# Nanobody variants against a bacterial DUF1579 domain-containing protein

Target sequence: MPAMGPDQPRQKSKGKETVRSLGGLWTLGEGESELPDGTTGRTLMTLGFDPVKGRFVGSFIGSMMTHHWLYEGTLDETANVLTLESSGPNMMGDGAIIPYRDVITLRSPDHRILASYMPDGKGGWSEFMTAQYRRMA

Starting nanobody, numbered sequentially like the target: EVQLVESGGGVVQPGGSLRLSCAASGSNSIFHSLYWYRQAAGIERELIATIRLDGSTKYVDSVKGRFTISRDNSENTMYLQMNSLRAEDTGLYYCAALLYYKFAELKYWGQGTLVTVSS

Predicted starting complex, target first:
Amino acid sequence: MPAMGPDQPRQKSKGKETVRSLGGLWTLGEGESELPDGTTGRTLMTLGFDPVKGRFVGSFIGSMMTHHWLYEGTLDETANVLTLESSGPNMMGDGAIIPYRDVITLRSPDHRILASYMPDGKGGWSEFMTAQYRRMA
Amino acid sequence: EVQLVESGGGVVQPGGSLRLSCAASGSNSIFHSLYWYRQAAGIERELIATIRLDGSTKYVDSVKGRFTISRDNSENTMYLQMNSLRAEDTGLYYCAALLYYKFAELKYWGQGTLVTVSS
């Protein structure tokens, strides 16, 4: 069987994350997941609100990638949806910098959903990843 | 489009050596993990060597000490040096690469290059 291309977009992922407050101004999310070779991938997300910009700002780094993801975003308080915009290499193509969008929906204090989007090439957005986070007991 | 292309396969006598190459095109991203797999006829594909971004490596016991995986990020290429080859090393050798968006895993496969160890 010939090996063809990459795994498909819209991958589903489950991760563990602990979240801490830094001075009531920032959240620090530390994540872990198991990589295919049995080693641990680690991530760090920062998020805060910049009152001068009127937007959320933050960053994401991980032990499995070298790109420094920088976020800016907004919270729809009515829907409890945080939309974080960033840019980074086009993983499905030539690696050119393209926009990305992470949409975080808080379903309950113990349950949130992440959906990540990239351009679909037709002026719209295509979901390529979703993850469910539930609070541990 | 990200593509992985293997080369360097061929026919070699037992005890000989081969160097396989895997060139990546269509991406300027640096892959976290690069892999070599092999597949003998009628058997499932077996992971035999891994090299990570930090340079650490992992091998299955059957190739440890004989095979060496390496990577050249400036040329977006990885290699498998195969020494002291045995008949049981015969098979189709595939490279694979792993790229992440956060926890989303994108795994890419090459088409394979044939290695035949026979006299």

Every structure, gain, loss and unchanged result described here was computed rather than measured.

## CDR3 and the target's aromatic residues

The first variant made the change Y101F in the binder's CDR3. Y101 lay against target W69, M91, Y100, S116, F128 and M129 and hydrogen-bonded to target D102. Predicted binding was about the same, and the starting design remained the incumbent. F101 lost the hydrogen bond but kept target W69, M91, Y100 and F128, suggesting that the ring mattered more than its hydroxyl.

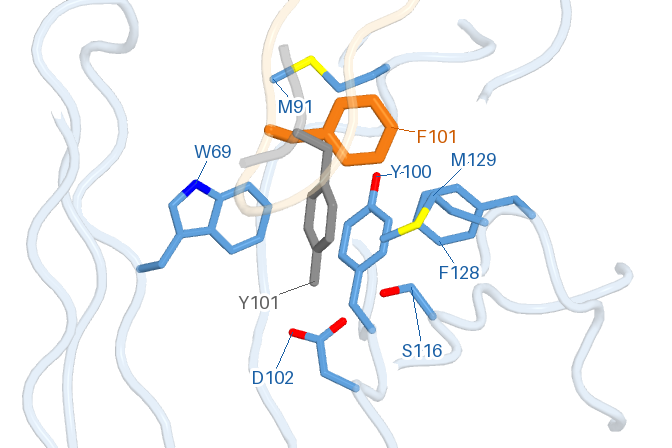
Y101F, with the old side chain gray, the new one orange and target residues blue, including W69, Y100, D102 and F128. These views use one predicted model apiece and draw its polar contacts as dashes; a bond that most other predictions lack is treated as absent in the text.

K102N replaced a lysine that touched target F60, hydrogen-bonded to Y71 and formed a salt bridge with D102. The calculation disfavored it. The binder could not be placed reliably, so no new contacts could be read. A short, polar amide may have been a poor partner for the aromatic surface that lysine's hydrocarbon stem had covered.

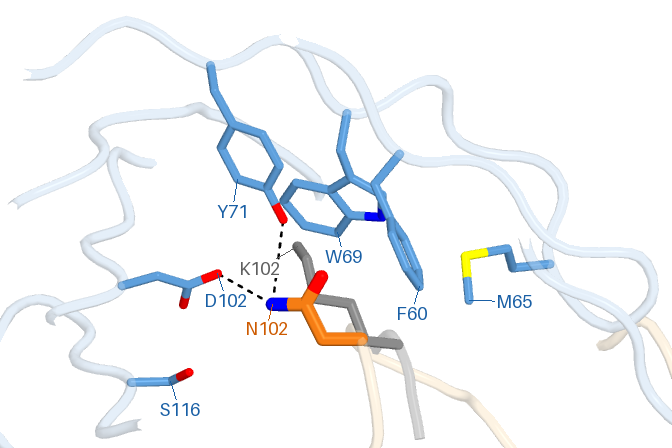
K102N near target F60, W69, Y71 and D102.

S33G, Y100I, Y101F and E105D came together. Binder S33 had no consistent contact, Y100 rested on target L35 and M64, Y101 occupied its aromatic site, and E105 met target Q11 and P36. The set was predicted to impair binding, and the arrangement of the complex became uncertain. Since Y101F alone had been neutral, suspicion fell on the other changes or their combination.

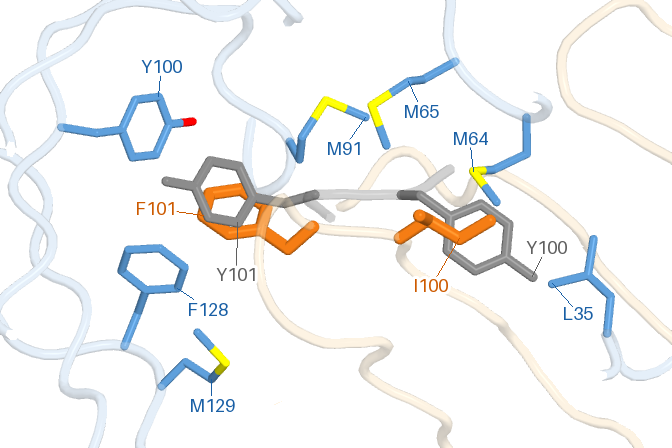
Y101F and Y100I with target L35, M64, M91, Y100 and F128.

Y100L changed only the binder tyrosine lying on target L35 and M64. It was disfavored, and no dependable binding geometry emerged. Leucine is hydrophobic but shorter and branched, so this position may have needed the reach or flat face of a ring.

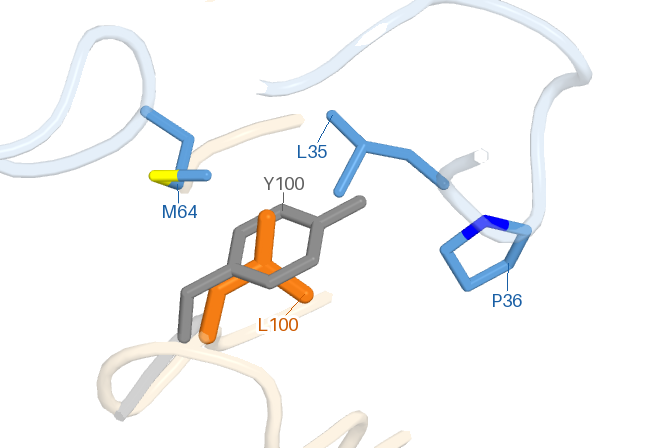
Y100L beside target L35, P36 and M64.

The next variant combined N28S, S29T and Y35F in CDR1 with Y101R. N28 grazed target D94, S29 had no regular partner, Y35 brushed target P36 and D37, and Y101 sat among the target's aromatics. Predicted binding declined, leaving the binder's placement unresolved. A charged arginine in a largely nonpolar site was a plausible cause, though it was not tested alone.

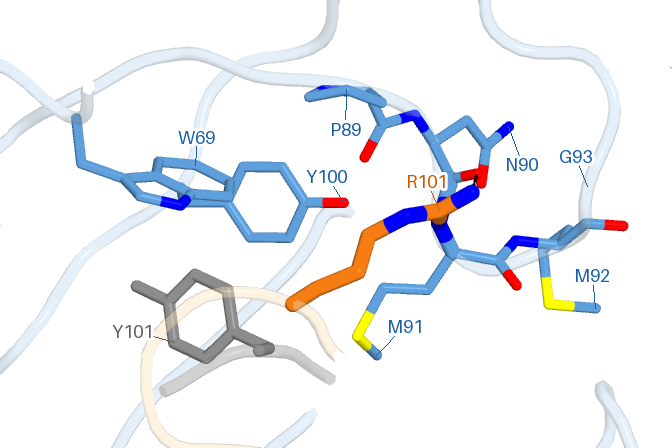
Y101R with target W69, P89, M91 and Y100.

K102P exchanged the lysine that engaged target F60, Y71 and D102 for proline. The calculation strongly favored this variant, which became the incumbent. P102 sat against target F60 and W69, while binder F103 gained target M45 and D102, and A104 reached target P9. Proline's compact, nonpolar ring probably suited the aromatic surface, and its restricted backbone may have positioned the neighboring residues well enough to outweigh the lost salt bridge.

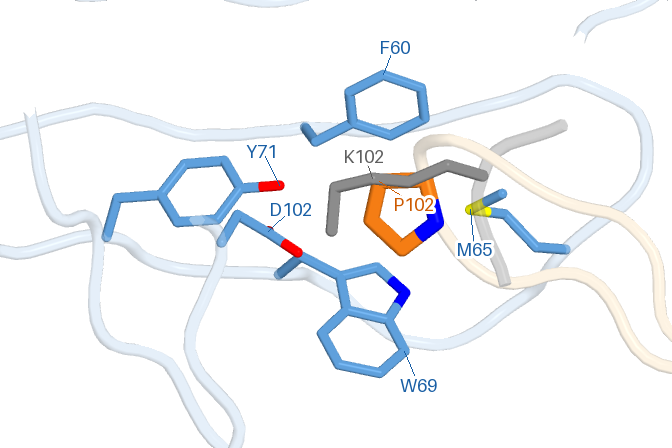
K102P among target F60, M65, W69, Y71 and D102.

With P102 carried forward, A104L enlarged an alanine that touched target P9 and M129. The computed effect was neutral. L104 reached target R10, F128 and M129, but binder F103 lost target D102 and Y108 lost target P6, so gains and losses may have cancelled.

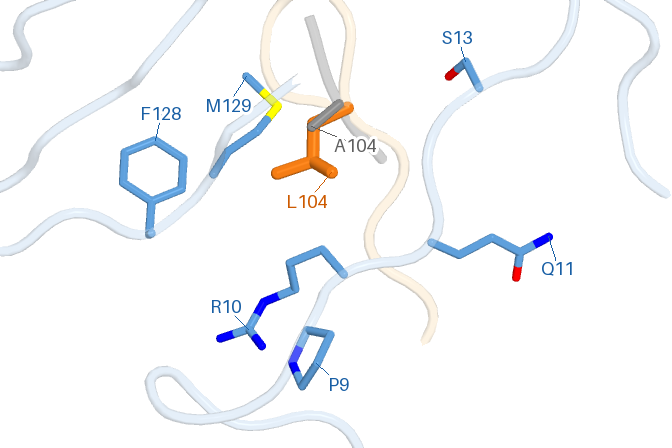
A104L near target P9, R10, F128 and M129.

## CDR3 and the flanking CDR1 contacts

G26R, L53N, Y100F and Y101A were made together. G26 skimmed target G93 and D94, and L53 skimmed target T66. Binder Y100 now lay on target M64 and M65, and Y101 on target W69, Y100, D102 and F128. The combination was disfavored. R26 met target D94, N53 stayed marginal and F100 covered target L35 and M64, but A101 reached only target W69 and M91. Removing the ring at 101 was the likeliest cost, although the variant did not isolate it.

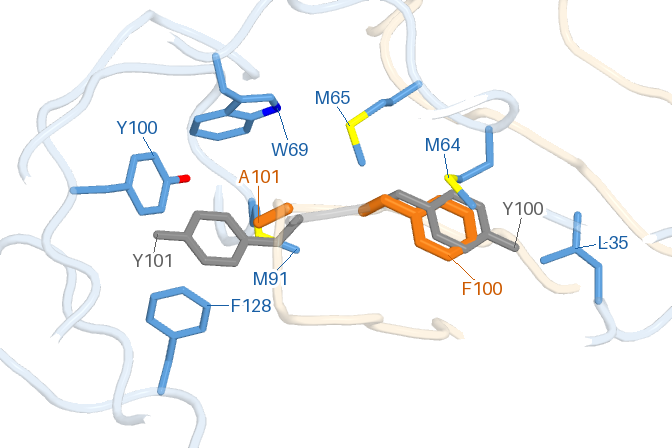
Y101A and Y100F with target L35, M64, W69, M91 and F128.

Another variant carried H32Y, L99G, Y101P and P102K. H32 touched target M64, L99 touched target M91, and Y101 and P102 covered the aromatic patch around target W69. These changes were predicted to impair binding severely. Y32 added target M65, but G99 scarcely reached M91, and P101 kept only target W69 and Y100. K102 regained its salt bridge, which apparently could not make up for lost packing and a proline moved along the loop.

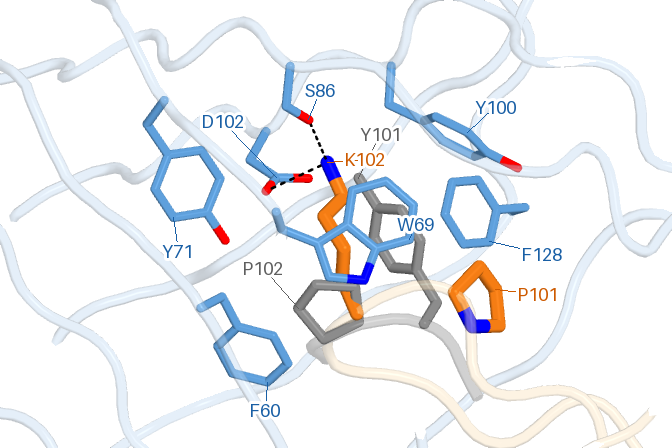
Y101P and P102K with target F60, W69, S86, Y100 and D102.

Y101G alone removed the side chain that contacted target W69, Y100, D102 and F128. The calculation disfavored the change. Glycine made only glancing contacts, and binder F103 lost target M45. Set beside the neutral Y101F, this supported a role for the ring, though added backbone flexibility may also have hurt.

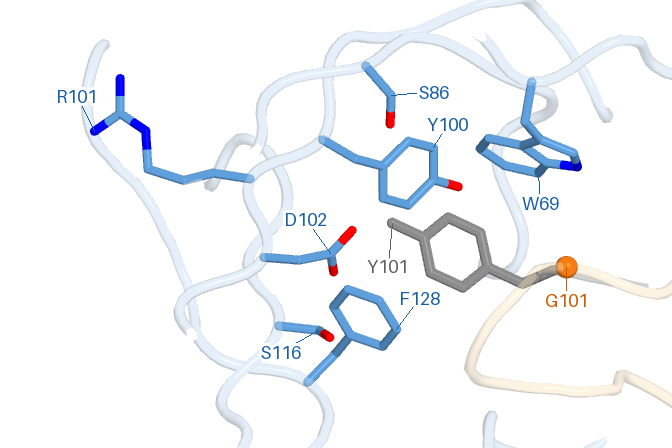
Y101G near target W69, Y100, D102 and F128.

N28L, I30R and H32Y were then combined with P102K. N28 shared a backbone hydrogen bond with target D94, I30 had no lasting contact, H32 met target M64, and P102 met target F60 and W69. Predicted binding fell sharply. The binder moved, with L28 losing contact, R30 bonding to the target backbone at G93 and D94, and Y32 staying on M64. K102 again paired with target D102. Given the earlier single change at 102, losing proline probably explained much of the decline.

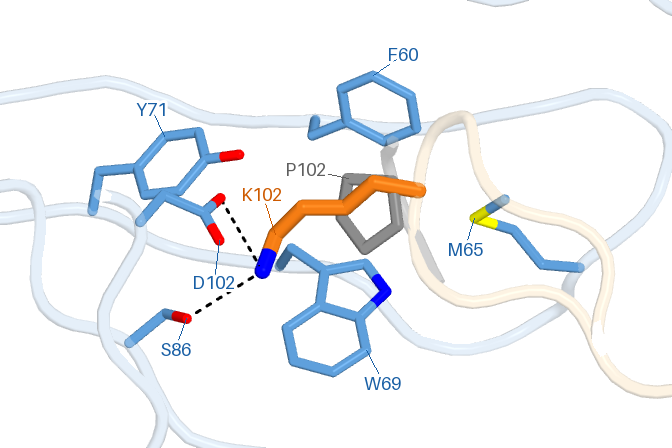
P102K beside target F60, W69, Y71, S86 and D102.

N28K altered the residue whose backbone bonded to target D94. It left predicted binding essentially unchanged, and the incumbent stood. K28 kept that bond and formed no salt bridge with the aspartate, consistent with a contact that relied mainly on the backbone.

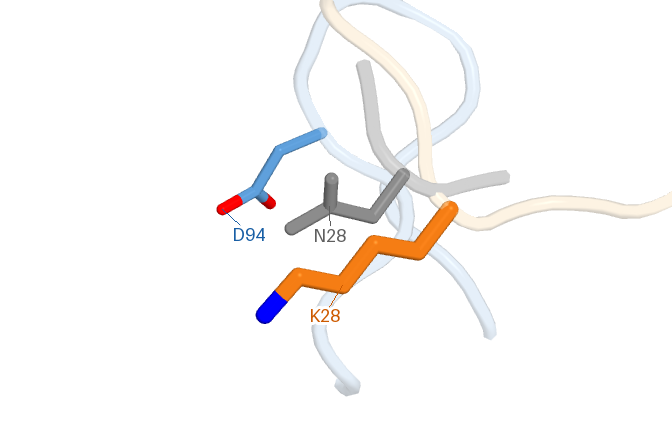
N28K next to target D94.

## The target's strands and neighboring loops

S29L, L99Y, Y100F and A104F were introduced together. S29 lightly touched the target loop around G93, L99 lay on target M91, binder Y100 on target M64 and M65, and A104 on target P9 and M129. The set was predicted to improve binding, and all four changes entered the incumbent.

In an altered pose, F104 spread across target L114, S116, M129, T130 and A131. Y99 kept target M91 and bonded to the backbone of P89, F100 added target L35, and L29 had no stable contact. Binder G26 and N28 also gained backbone bonds to target G93. Broader coverage of the strands by a large ring was a plausible benefit, but no single change could be credited.

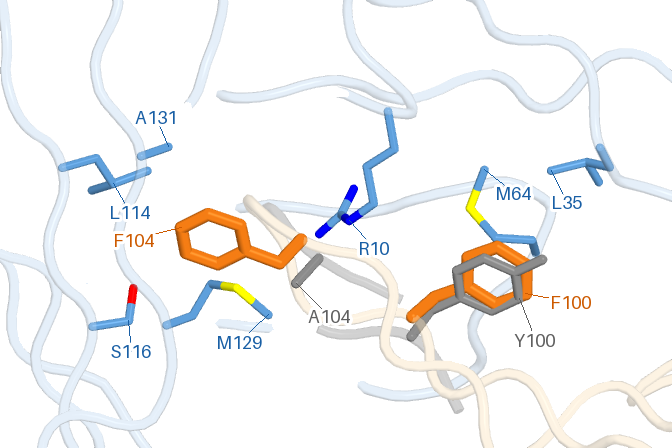
A104F and Y100F with target L35, M64, L114, M129 and A131.

G26D, Y35H, T50F and L98D followed. G26 bonded through its backbone to target G93, Y35 and L98 leaned on target P36, and T50 on target D37. This variant was disfavored. The binder repositioned, F50 stayed on D37, and D26, H35 and D98 made only faint contacts. Weaker nonpolar contact with target P36 may have contributed, as may new negative charges near target D37 and D94.

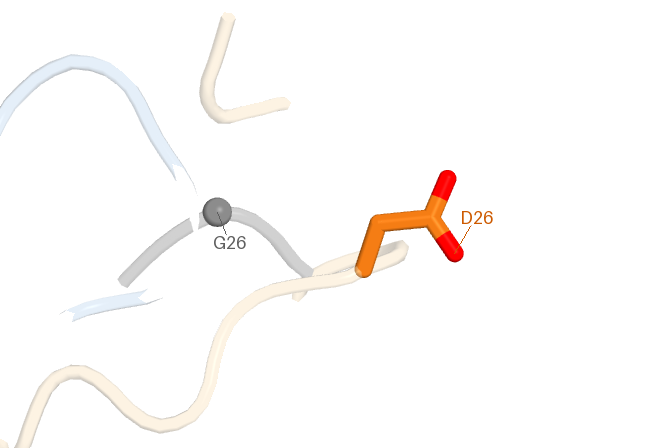
G26D, with the old binder superimposed on the new pose and no target residue near enough to draw.

S33I replaced a CDR1 serine that had no persistent target contact. The calculation favored it, making it the incumbent. I33 only grazed target L35 and M64, while binder Y99 lost its bond to target P89 and L106 lost target F128. These contacts did not explain the gain, though isoleucine may have supported the nearby hydrophobic packing.

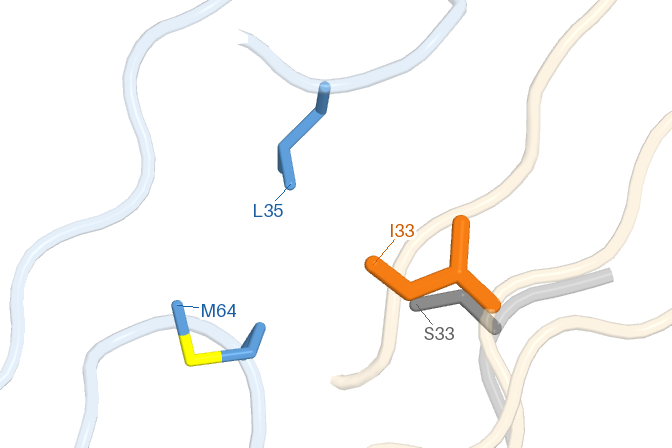
S33I beside target L35 and M64.

Y101D put aspartate in place of the tyrosine that touched target W69, M91, Y100 and F128 and bonded to D102. A large loss of binding was predicted. D101 sat close to target D102, the binder shifted, and F104 lost target L114, T130 and A131. Repulsion between like charges probably compounded the loss of the ring.

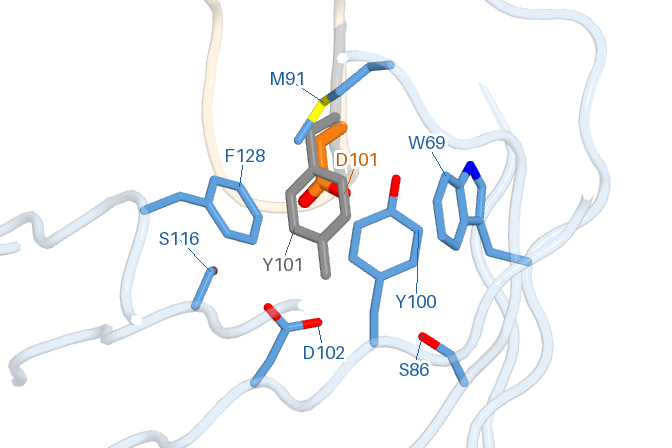
Y101D among target W69, M91, Y100, D102 and F128.

## The whole interface

The best design carried S29L, S33I, L99Y, Y100F, K102P and A104F. It was strongly favored over the start, and its interface was predicted with confidence.

Final sequence: EVQLVESGGGVVQPGGSLRLSCAASGSNLIFHILYWYRQAAGIERELIATIRLDGSTKYVDSVKGRFTISRDNSENTMYLQMNSLRAEDTGLYYCAALYFYPFFELKYWGQGTLVTVSS

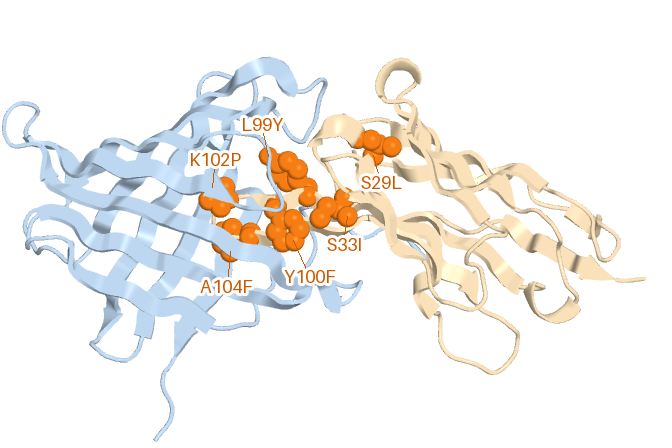
The final complex, with the target pale blue, the binder pale orange and side chains that differ from the start as orange spheres.

The predictions favored a largely nonpolar CDR3 laid across the target's strands. The clearest preferences were an aromatic ring at binder 101, against target W69, Y100 and F128, and proline at 102, against target F60 and W69. At binder 100, tyrosine was preferred to leaucine beside target L35 and M64, and phenylalanine filled that place in the best design. Binder F103 and F104 extended the contact toward target M45, L114 and A131, although F104, like Y99 and F100, was favored only within a group of changes.

Around this core, the predictions favored isoleucine over serine at binder 33. The best design also had CDR1 hydrogen bonds to the target backbone from M91 to D94, binder Y35 and L98 against target P36, and a salt bridge from binder R52 to target D37. The calculations argued against removing the ring at binder 100 or 101, placing lysine or asparagine at 102, and especially putting an acidic side chain at 101, beside target D102.